# Tuning a nanobody against a phage tail assembly protein

The target is a phage tail assembly protein from Rhodopseudomonas.

Target sequence: MAEFTRDPDGSRTRMLIKPIEGHGETVIKAIRLRPPRYRDILANGDPTQLIVMDGAALPQTDMGTVGKYIAALSLDAAGGDKVDPGLLEQLDYRDALALTDAVADFFSAASRSATPPPTN

Starting nanobody, numbered sequentially along the chain: EVQLQASGGGLVQAGGSLRLSCAASGSSFTIFFSAWYRQSPGKERELVAKSFFGLTSSADSVKGRFTISNDAAKNTVDLQMNSLKPEDTAVYYCNAVLTPLGTRPSDAEEVWGQGTQVTVSS

Predicted structure:
């Protein structure tokens, strides 16, 4: 199953397994991550680091950096309103992992596939 | 084969402090999310504190007294418990969502540690 969708505007949208409560008794059923801007990248850097282990470079996700992106990029998909970062503590861990994948997807070669790689 | 090992429990007087620690055994891991739960006899297991995207929170019953933190140098998840009360007497369990280094976040799985007893005397 897809963890998230890639939207036409470059956003990534996750339909939540467990909806979260918004302000004023609203319910957030889906989170849309807007694409990061240059300012976001300057402030936060790349969420993935390479660690050398036995001569091989292995990716490691920096969850502090991912959290900063999720806080900066999250919108309520229904209305486009920014999600108060404090509300994100309600996320089911599977939804949180999907959003983590979506953040990483912004920085992968595959996510730049508005020009997909050759398929030979 | 991945096991979480909780330690630091014991007997302490009311008003005292304890620090619980939870470590993943085996290879190096990325810990995505972590939490501490507790269970008193005859009661359901309850969430005490969690760490989520580097943000922490605590249950209302322990707010201001218990703090969850990560120790990056030791790759552990710790629970600092201050101003302990007899009502805090319980078995404490750590819980984490983690995966070996070099794997994707979506490959992560939830793992539970064995409990550690905390007993707070009057």
């Amino acid at each position: 199953m897809a963890e998230f969708t890639r939207d036409p505007d470059g956003s990534r949208t996750r339909m939540l397994i467990k909806p979260i409560e918004g302000h004023g008794e609203t319910v957030i059923k889906a989170i849309r991550l807007r694409p990061p801007r240059y300012r976001d990248i300057l402030a936060n850097g790349d969420p993935t680091q390479l660690i050398v282990m036995d001569g091989a470079a292995l990716p490691q996700t920096d969850m502090g950096t991912v959290g900063k992106y999720i806080a900066a990029l999250s919108l309520d998909a229904a209305g486009g309103d920014k999600v108060d970062p404090g509300l994100l503590e309600q996320l089911d861990y599977r939804d949180a992992l999907a959003l983590t994948d979506a953040v990483a997807d912004f920085f992968s070669a595959a996510s730049r596939s508005a020009t997909p790689p050759p398929t030979n | 084969e991945v096991q979480l090992q909780a330690s630091g429990g014991g007997l302490v007087q009311a008003g005292g402090s304890l620090r619980l620690s939870c470590a993943a055994s085996g290879s190096s891991f990325t810990i995505f999310f972590s939490a501490w739960y507790r269970q008193s006899p005859g009661k359901e297991r309850e969430l005490v504190a969690k760490s989520f995207f580097g943000l922490t929170s605590s249950a209302d019953s322990v707010k201001g007294r218990f703090t969850i933190s990560n120790d990056a140098a030791k790759n552990t998840v710790d629970l600092q418990m201050n101003s302990l009360k007899p009502e805090d007497t319980a078995v404490y369990y750590c819980n984490a969502v983690l995966t070996p280094l070099g794997t994707r976040p979506s490959d992560a799985e939830e793992v539970w540690g064995q409990g550690t007893q905390v007993t707070v005397s009057s």

None of these binders has been made or tested, so every structure and binding effect here is a prediction.

## CDR3 and the target's D101

F29G+S106R: keep or toss? Toss; predicted binding worsens. In the starting design, our first running best, S106 in CDR3 hydrogen-bonds to the target's helical D101 through both backbone and side chain. Arginine trades those bonds for a salt bridge. Position 29 in CDR1 only grazes the target's Q60 either way, and the binder's L101 gains contact with the target's M53. The lost bonds or a glycine-loosened loop could be responsible.

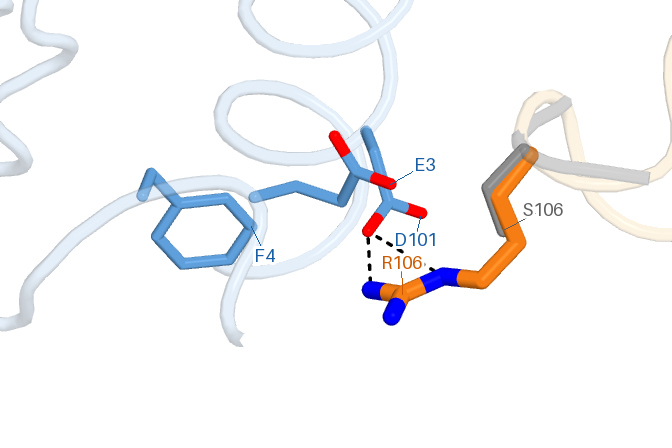
S106R near the target's E3, F4 and D101, with the old side chain gray, the new one orange and target residues blue. Here and below, any dashes link polar atoms that lie close in one sampled model; only those that persist from model to model count as bonds in the text.

Would S106D help or hurt the interaction? Hurt, the prediction says. Serine's hydrogen bonds give way to a variant that cannot be placed reliably on the target. Aspartate would put a negative charge beside the target's acidic D101, so repulsion is a plausible cause.

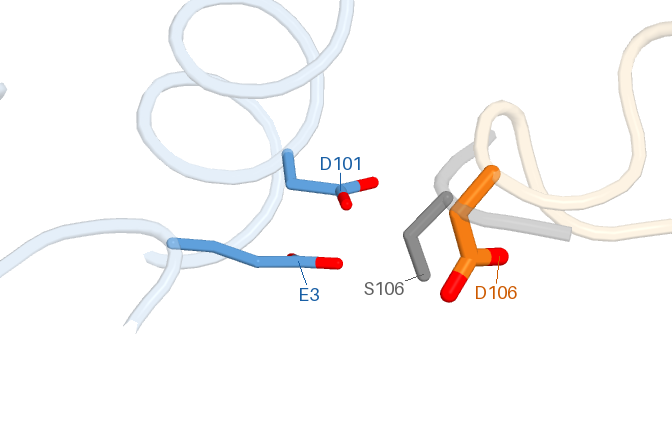
S106D with the target's E3 and D101.

## CDR1, CDR2 and the target's helices

What's the binding verdict on K50Y+G54F? Strongly unfavorable: much weaker predicted binding. In CDR2, K50 hydrogen-bonds to the backbone of the target's E89, while G54 just brushes the target's M63. The variant has no trustworthy bound pose. Removing lysine's amine or forcing a ring into glycine's place could each be costly.

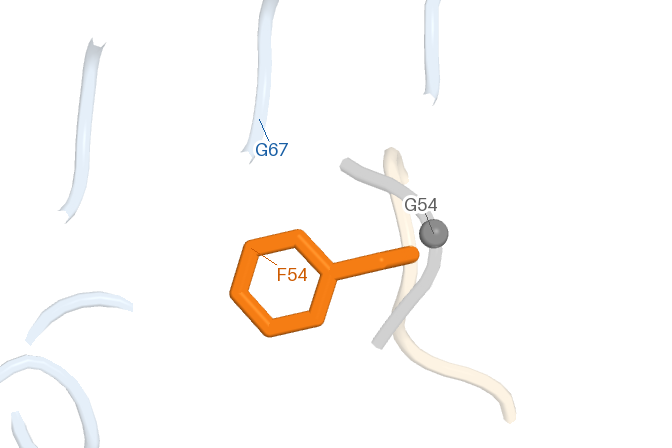
G54F with the target's G67.

Should you prioritize F33L+L55I when choosing binders to make? No; predicted binding falls. F33 in CDR1 rests against the target's M63, Y93, A96 and L97, a largely hydrophobic helical patch, whereas leucine only skims Y93. In CDR2, position 55 loses a faint contact with the target's E89. The missing ring seems the likelier cause, though the swaps come together.

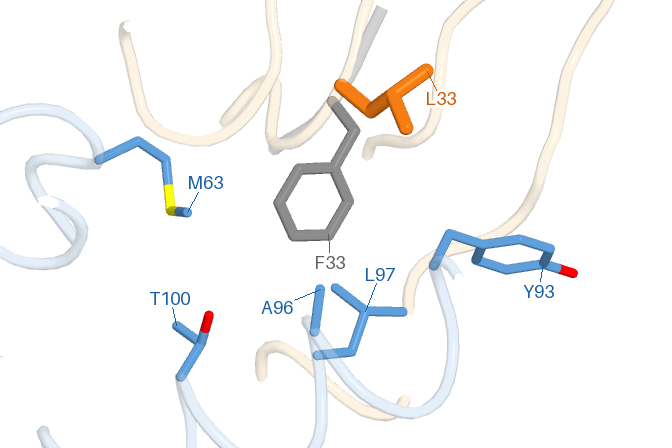
F33L with the target's M63, Y93, A96, L97 and T100.

True or false: with F33Y, the binder no longer binds as well as the running best. True, it is predicted to bind less well. Tyrosine holds none of phenylalanine's contacts steadily. Since only a hydroxyl is added, the patch may have neither room nor a polar partner for it.

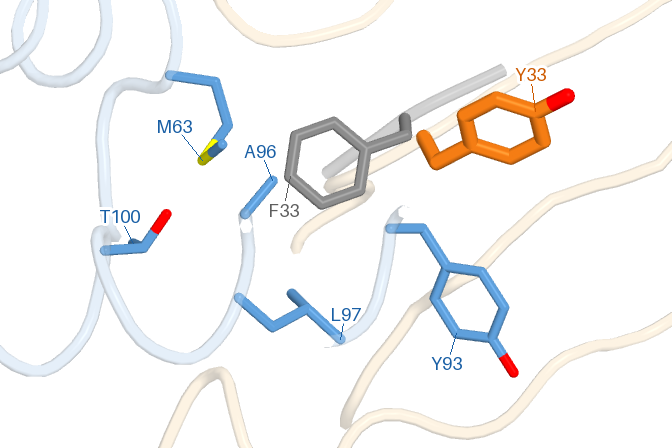
F33Y with the target's M63, Y93, A96, L97 and T100.

Does S28R+F53P favor binding or disfavor it? The prediction disfavors it. In CDR1, S28 hardly reaches the target's M53, while arginine lies against it and forms a salt bridge with the target's D54. In CDR2, F53 covers the target's M63, V66, G67, I70 and A96, but proline retains only M63.

The binder's F32 and F33 also shed contacts, while its K50 and G102 gain hydrogen bonds. The lost hydrophobic packing appears to outweigh these polar gains.

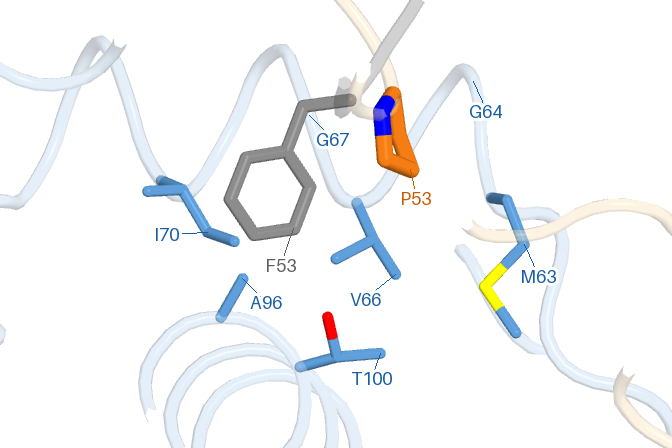
F53P with the target's M63, G64, V66, G67, I70, A96 and T100.

Keep or toss S28L+I31A? Toss; modelled binding worsens sharply. These CDR1 positions start with only glancing contacts, S28 with the target's M53 and I31 with its M63, yet the variant has no dependable pose. Such light contacts do not explain the drop; perhaps I31 supports the loop's shape.

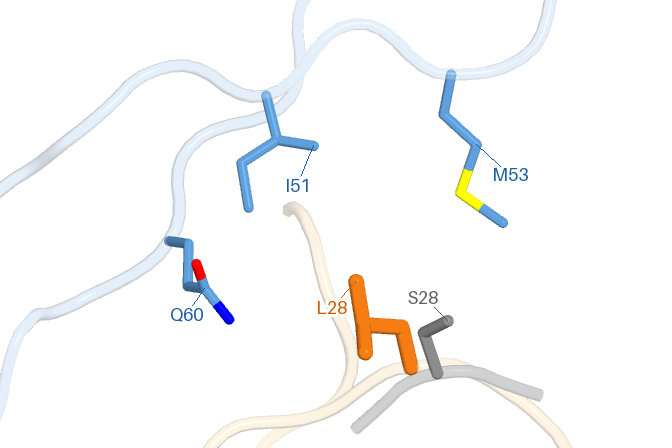
S28L, laid onto the earlier design's pose, with the target's I51, M53 and Q60.

Would F33W+L101F help or hurt? It is predicted to hurt. F33 normally fills the helical patch, and L101 in CDR3 leans on the target's Q60. With both enlarged, the binding arrangement becomes uncertain. Neither swap can be singled out, but every design that replaces F33 has fared worse, suggesting a close fit to phenylalanine.

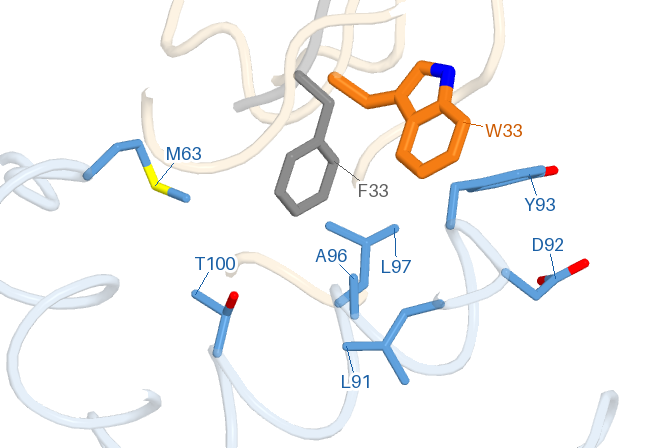
F33W with the target's M63, L91, D92, Y93, A96, L97 and T100.

## CDR3 along the helix

What's the verdict on P105A? Favorable: stronger predicted binding. Proline at this CDR3 position contacts the target's T100. Alanine keeps that contact, adds the target's L97 and makes a backbone hydrogen bond to its D101. Proline has no backbone NH to donate, so freeing this group probably explains much of the gain. P105A enters the running best.

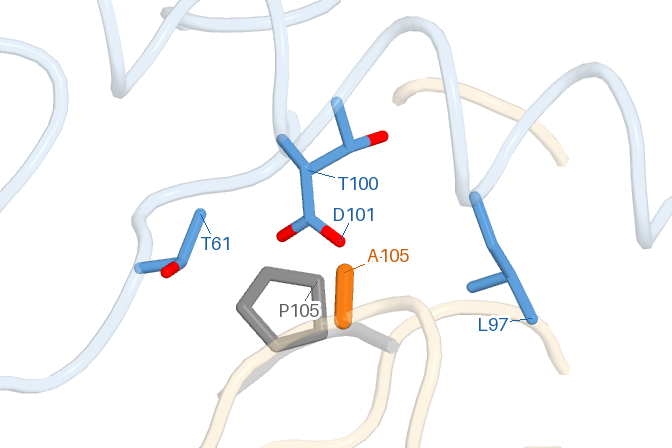
P105A with the target's T61, L97, T100 and D101.

Should you prioritize S106M? There is no particular reason to; predicted binding is about the same. Serine now touches the target's E3 as well as bonding to D101. Methionine keeps E3 and the backbone bond, loses the side-chain bond and adds packing against the target's L97 and A98. The binder's R104 also gains a salt bridge with E3. Gains and losses seem to cancel, and serine stays.

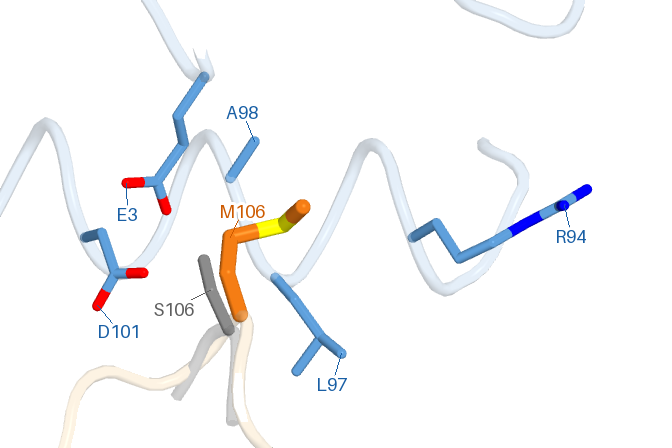
S106M with the target's E3, R94, L97, A98 and D101.

## The target's strand and neighboring helices

True or false: with F32L+L101R, the binder no longer binds as well as the running best. False; it is predicted to bind better. In CDR1, F32 contacts the target's T61, M63, L97 and T100, while leucine keeps only M63. In CDR3, L101 lies against the target's L58 and Q60. Arginine retains L58 and hydrogen-bonds to Q60 and the backbone of the target's P59.

Its long hydrocarbon stem and polar tip look well suited to this mixed strand surface, although neither swap is tried alone. Both are carried forward.

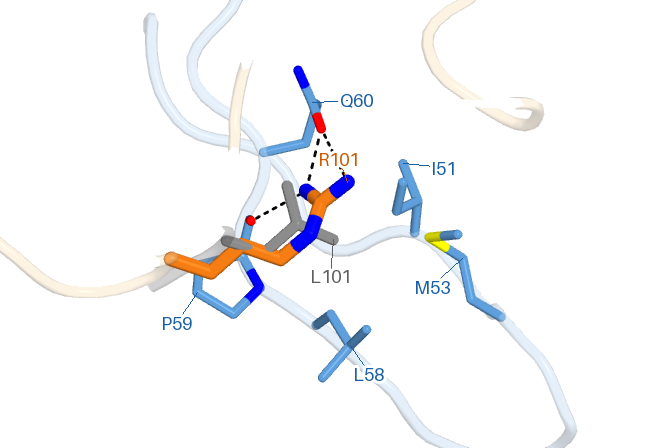
L101R with the target's I51, M53, L58, P59 and Q60.

Does I31T+L32F favor binding or disfavor it? It strongly disfavors predicted binding. Position 31 grazes the target's M63 before and after, while restoring phenylalanine at 32 adds the target's L97 and T100 to its M63 contact. The contacts do not account for the loss. Earlier running bests carry F32, and both designs lacking I31 fare far worse, so suspicion falls on I31T, without proof.

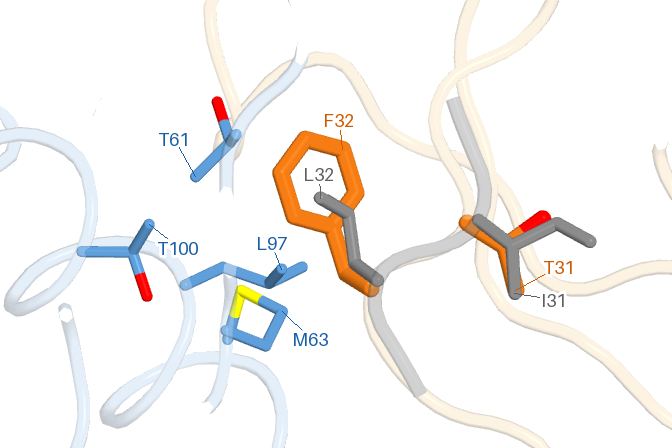
L32F and I31T with the target's T61, M63, L97 and T100.

## Around CDR2 and CDR1

S58Y: keep or toss? Either; computed binding is essentially unaffected. Neither serine nor tyrosine at this CDR2 position makes lasting contact with the target, so the ring presumably has nothing to grip. The running best keeps serine.

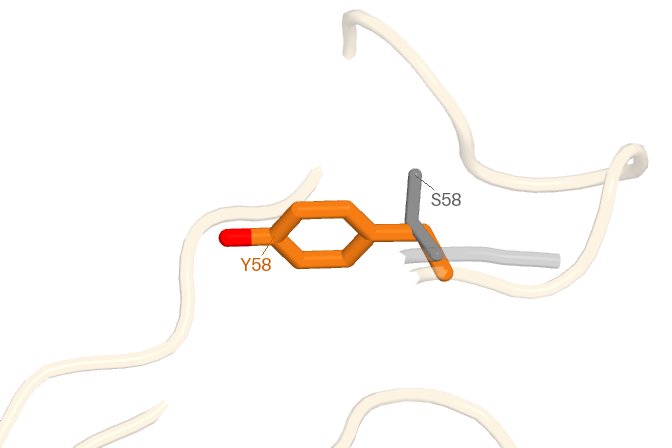
S58Y, with no target residue close enough to draw.

Would T30Q help or hurt the interaction? Help, according to the prediction. T30 in CDR1 only brushes the target's P59, Q60 and T61. Glutamine settles against Q60 and T61 and hydrogen-bonds to the T61 backbone, while the binder's F52 picks up contact with the target's L91. The longer side chain probably brings its amide within reach of the strand. T30Q joins the running best.

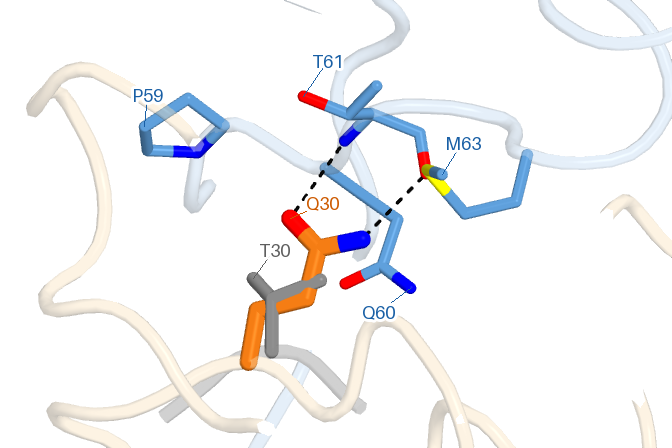
T30Q with the target's P59, Q60, T61 and M63.

What's the binding verdict on F53L? Indifferent: no real predicted change. Leucine at this CDR2 position retains the target's I70 and A96 but gives up M63, V66 and G67. Meanwhile, the binder's F33 and F52 both gain contact with the target's Y93, which may compensate. Leucine seems to preserve enough of the packing that proline loses, but the running best keeps phenylalanine.

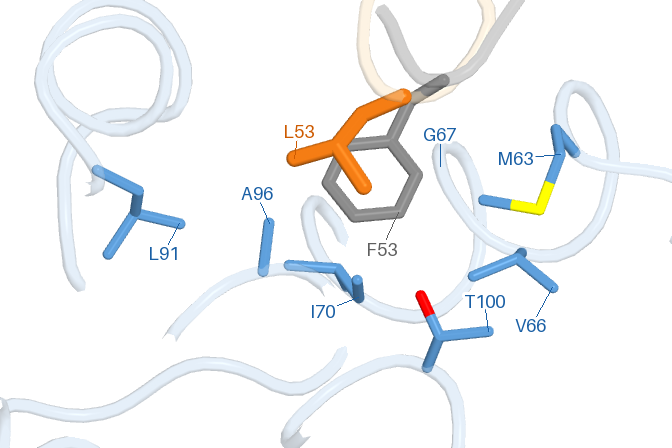
F53L with the target's M63, V66, G67, I70, L91, A96 and T100.

## What this target wants

The best design overall carries T30Q+F32L+L101R+P105A. It is predicted to bind far better than the start, with a confidently modelled interface.

Final sequence: EVQLQASGGGLVQAGGSLRLSCAASGSSFQILFSAWYRQSPGKERELVAKSFFGLTSSADSVKGRFTISNDAAKNTVDLQMNSLKPEDTAVYYCNAVLTPRGTRASDAEEVWGQGTQVTVSS

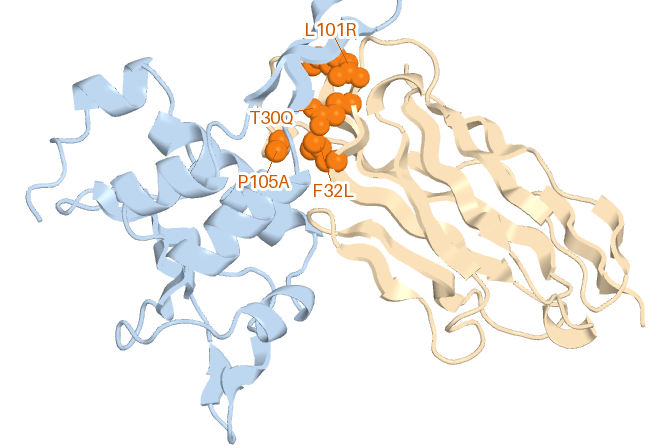
The final complex, with the target pale blue, the binder pale orange and side chains that differ from the start as orange spheres.

The predictions favor hydrophobic cover over the target's helical face around M63, I70, Y93, A96 and L97. The binder supplies it through L32, F33, F52, F53, V97 and A108. Position 33 does best with phenylalanine, whereas 53 also accepts leucine.

Along the target's strand from L58 to T61, they favor long side chains that both pack and hydrogen-bond to the backbone, like the binder's Q30 and R101. Near the target's D101, they favor alanine at binder position 105, with its free backbone NH, and an uncharged serine or methionine at 106.

The clearest swaps to avoid are F33Y and S106D. Paired swaps also suggest caution about replacing the binder's I31, K50 or G54, or introducing proline at 53 or arginine at 106. Extra contacts alone are a poor guide here: the steps that improve predicted binding all add a hydrogen bond while leaving the binder's F33 and F53 in place.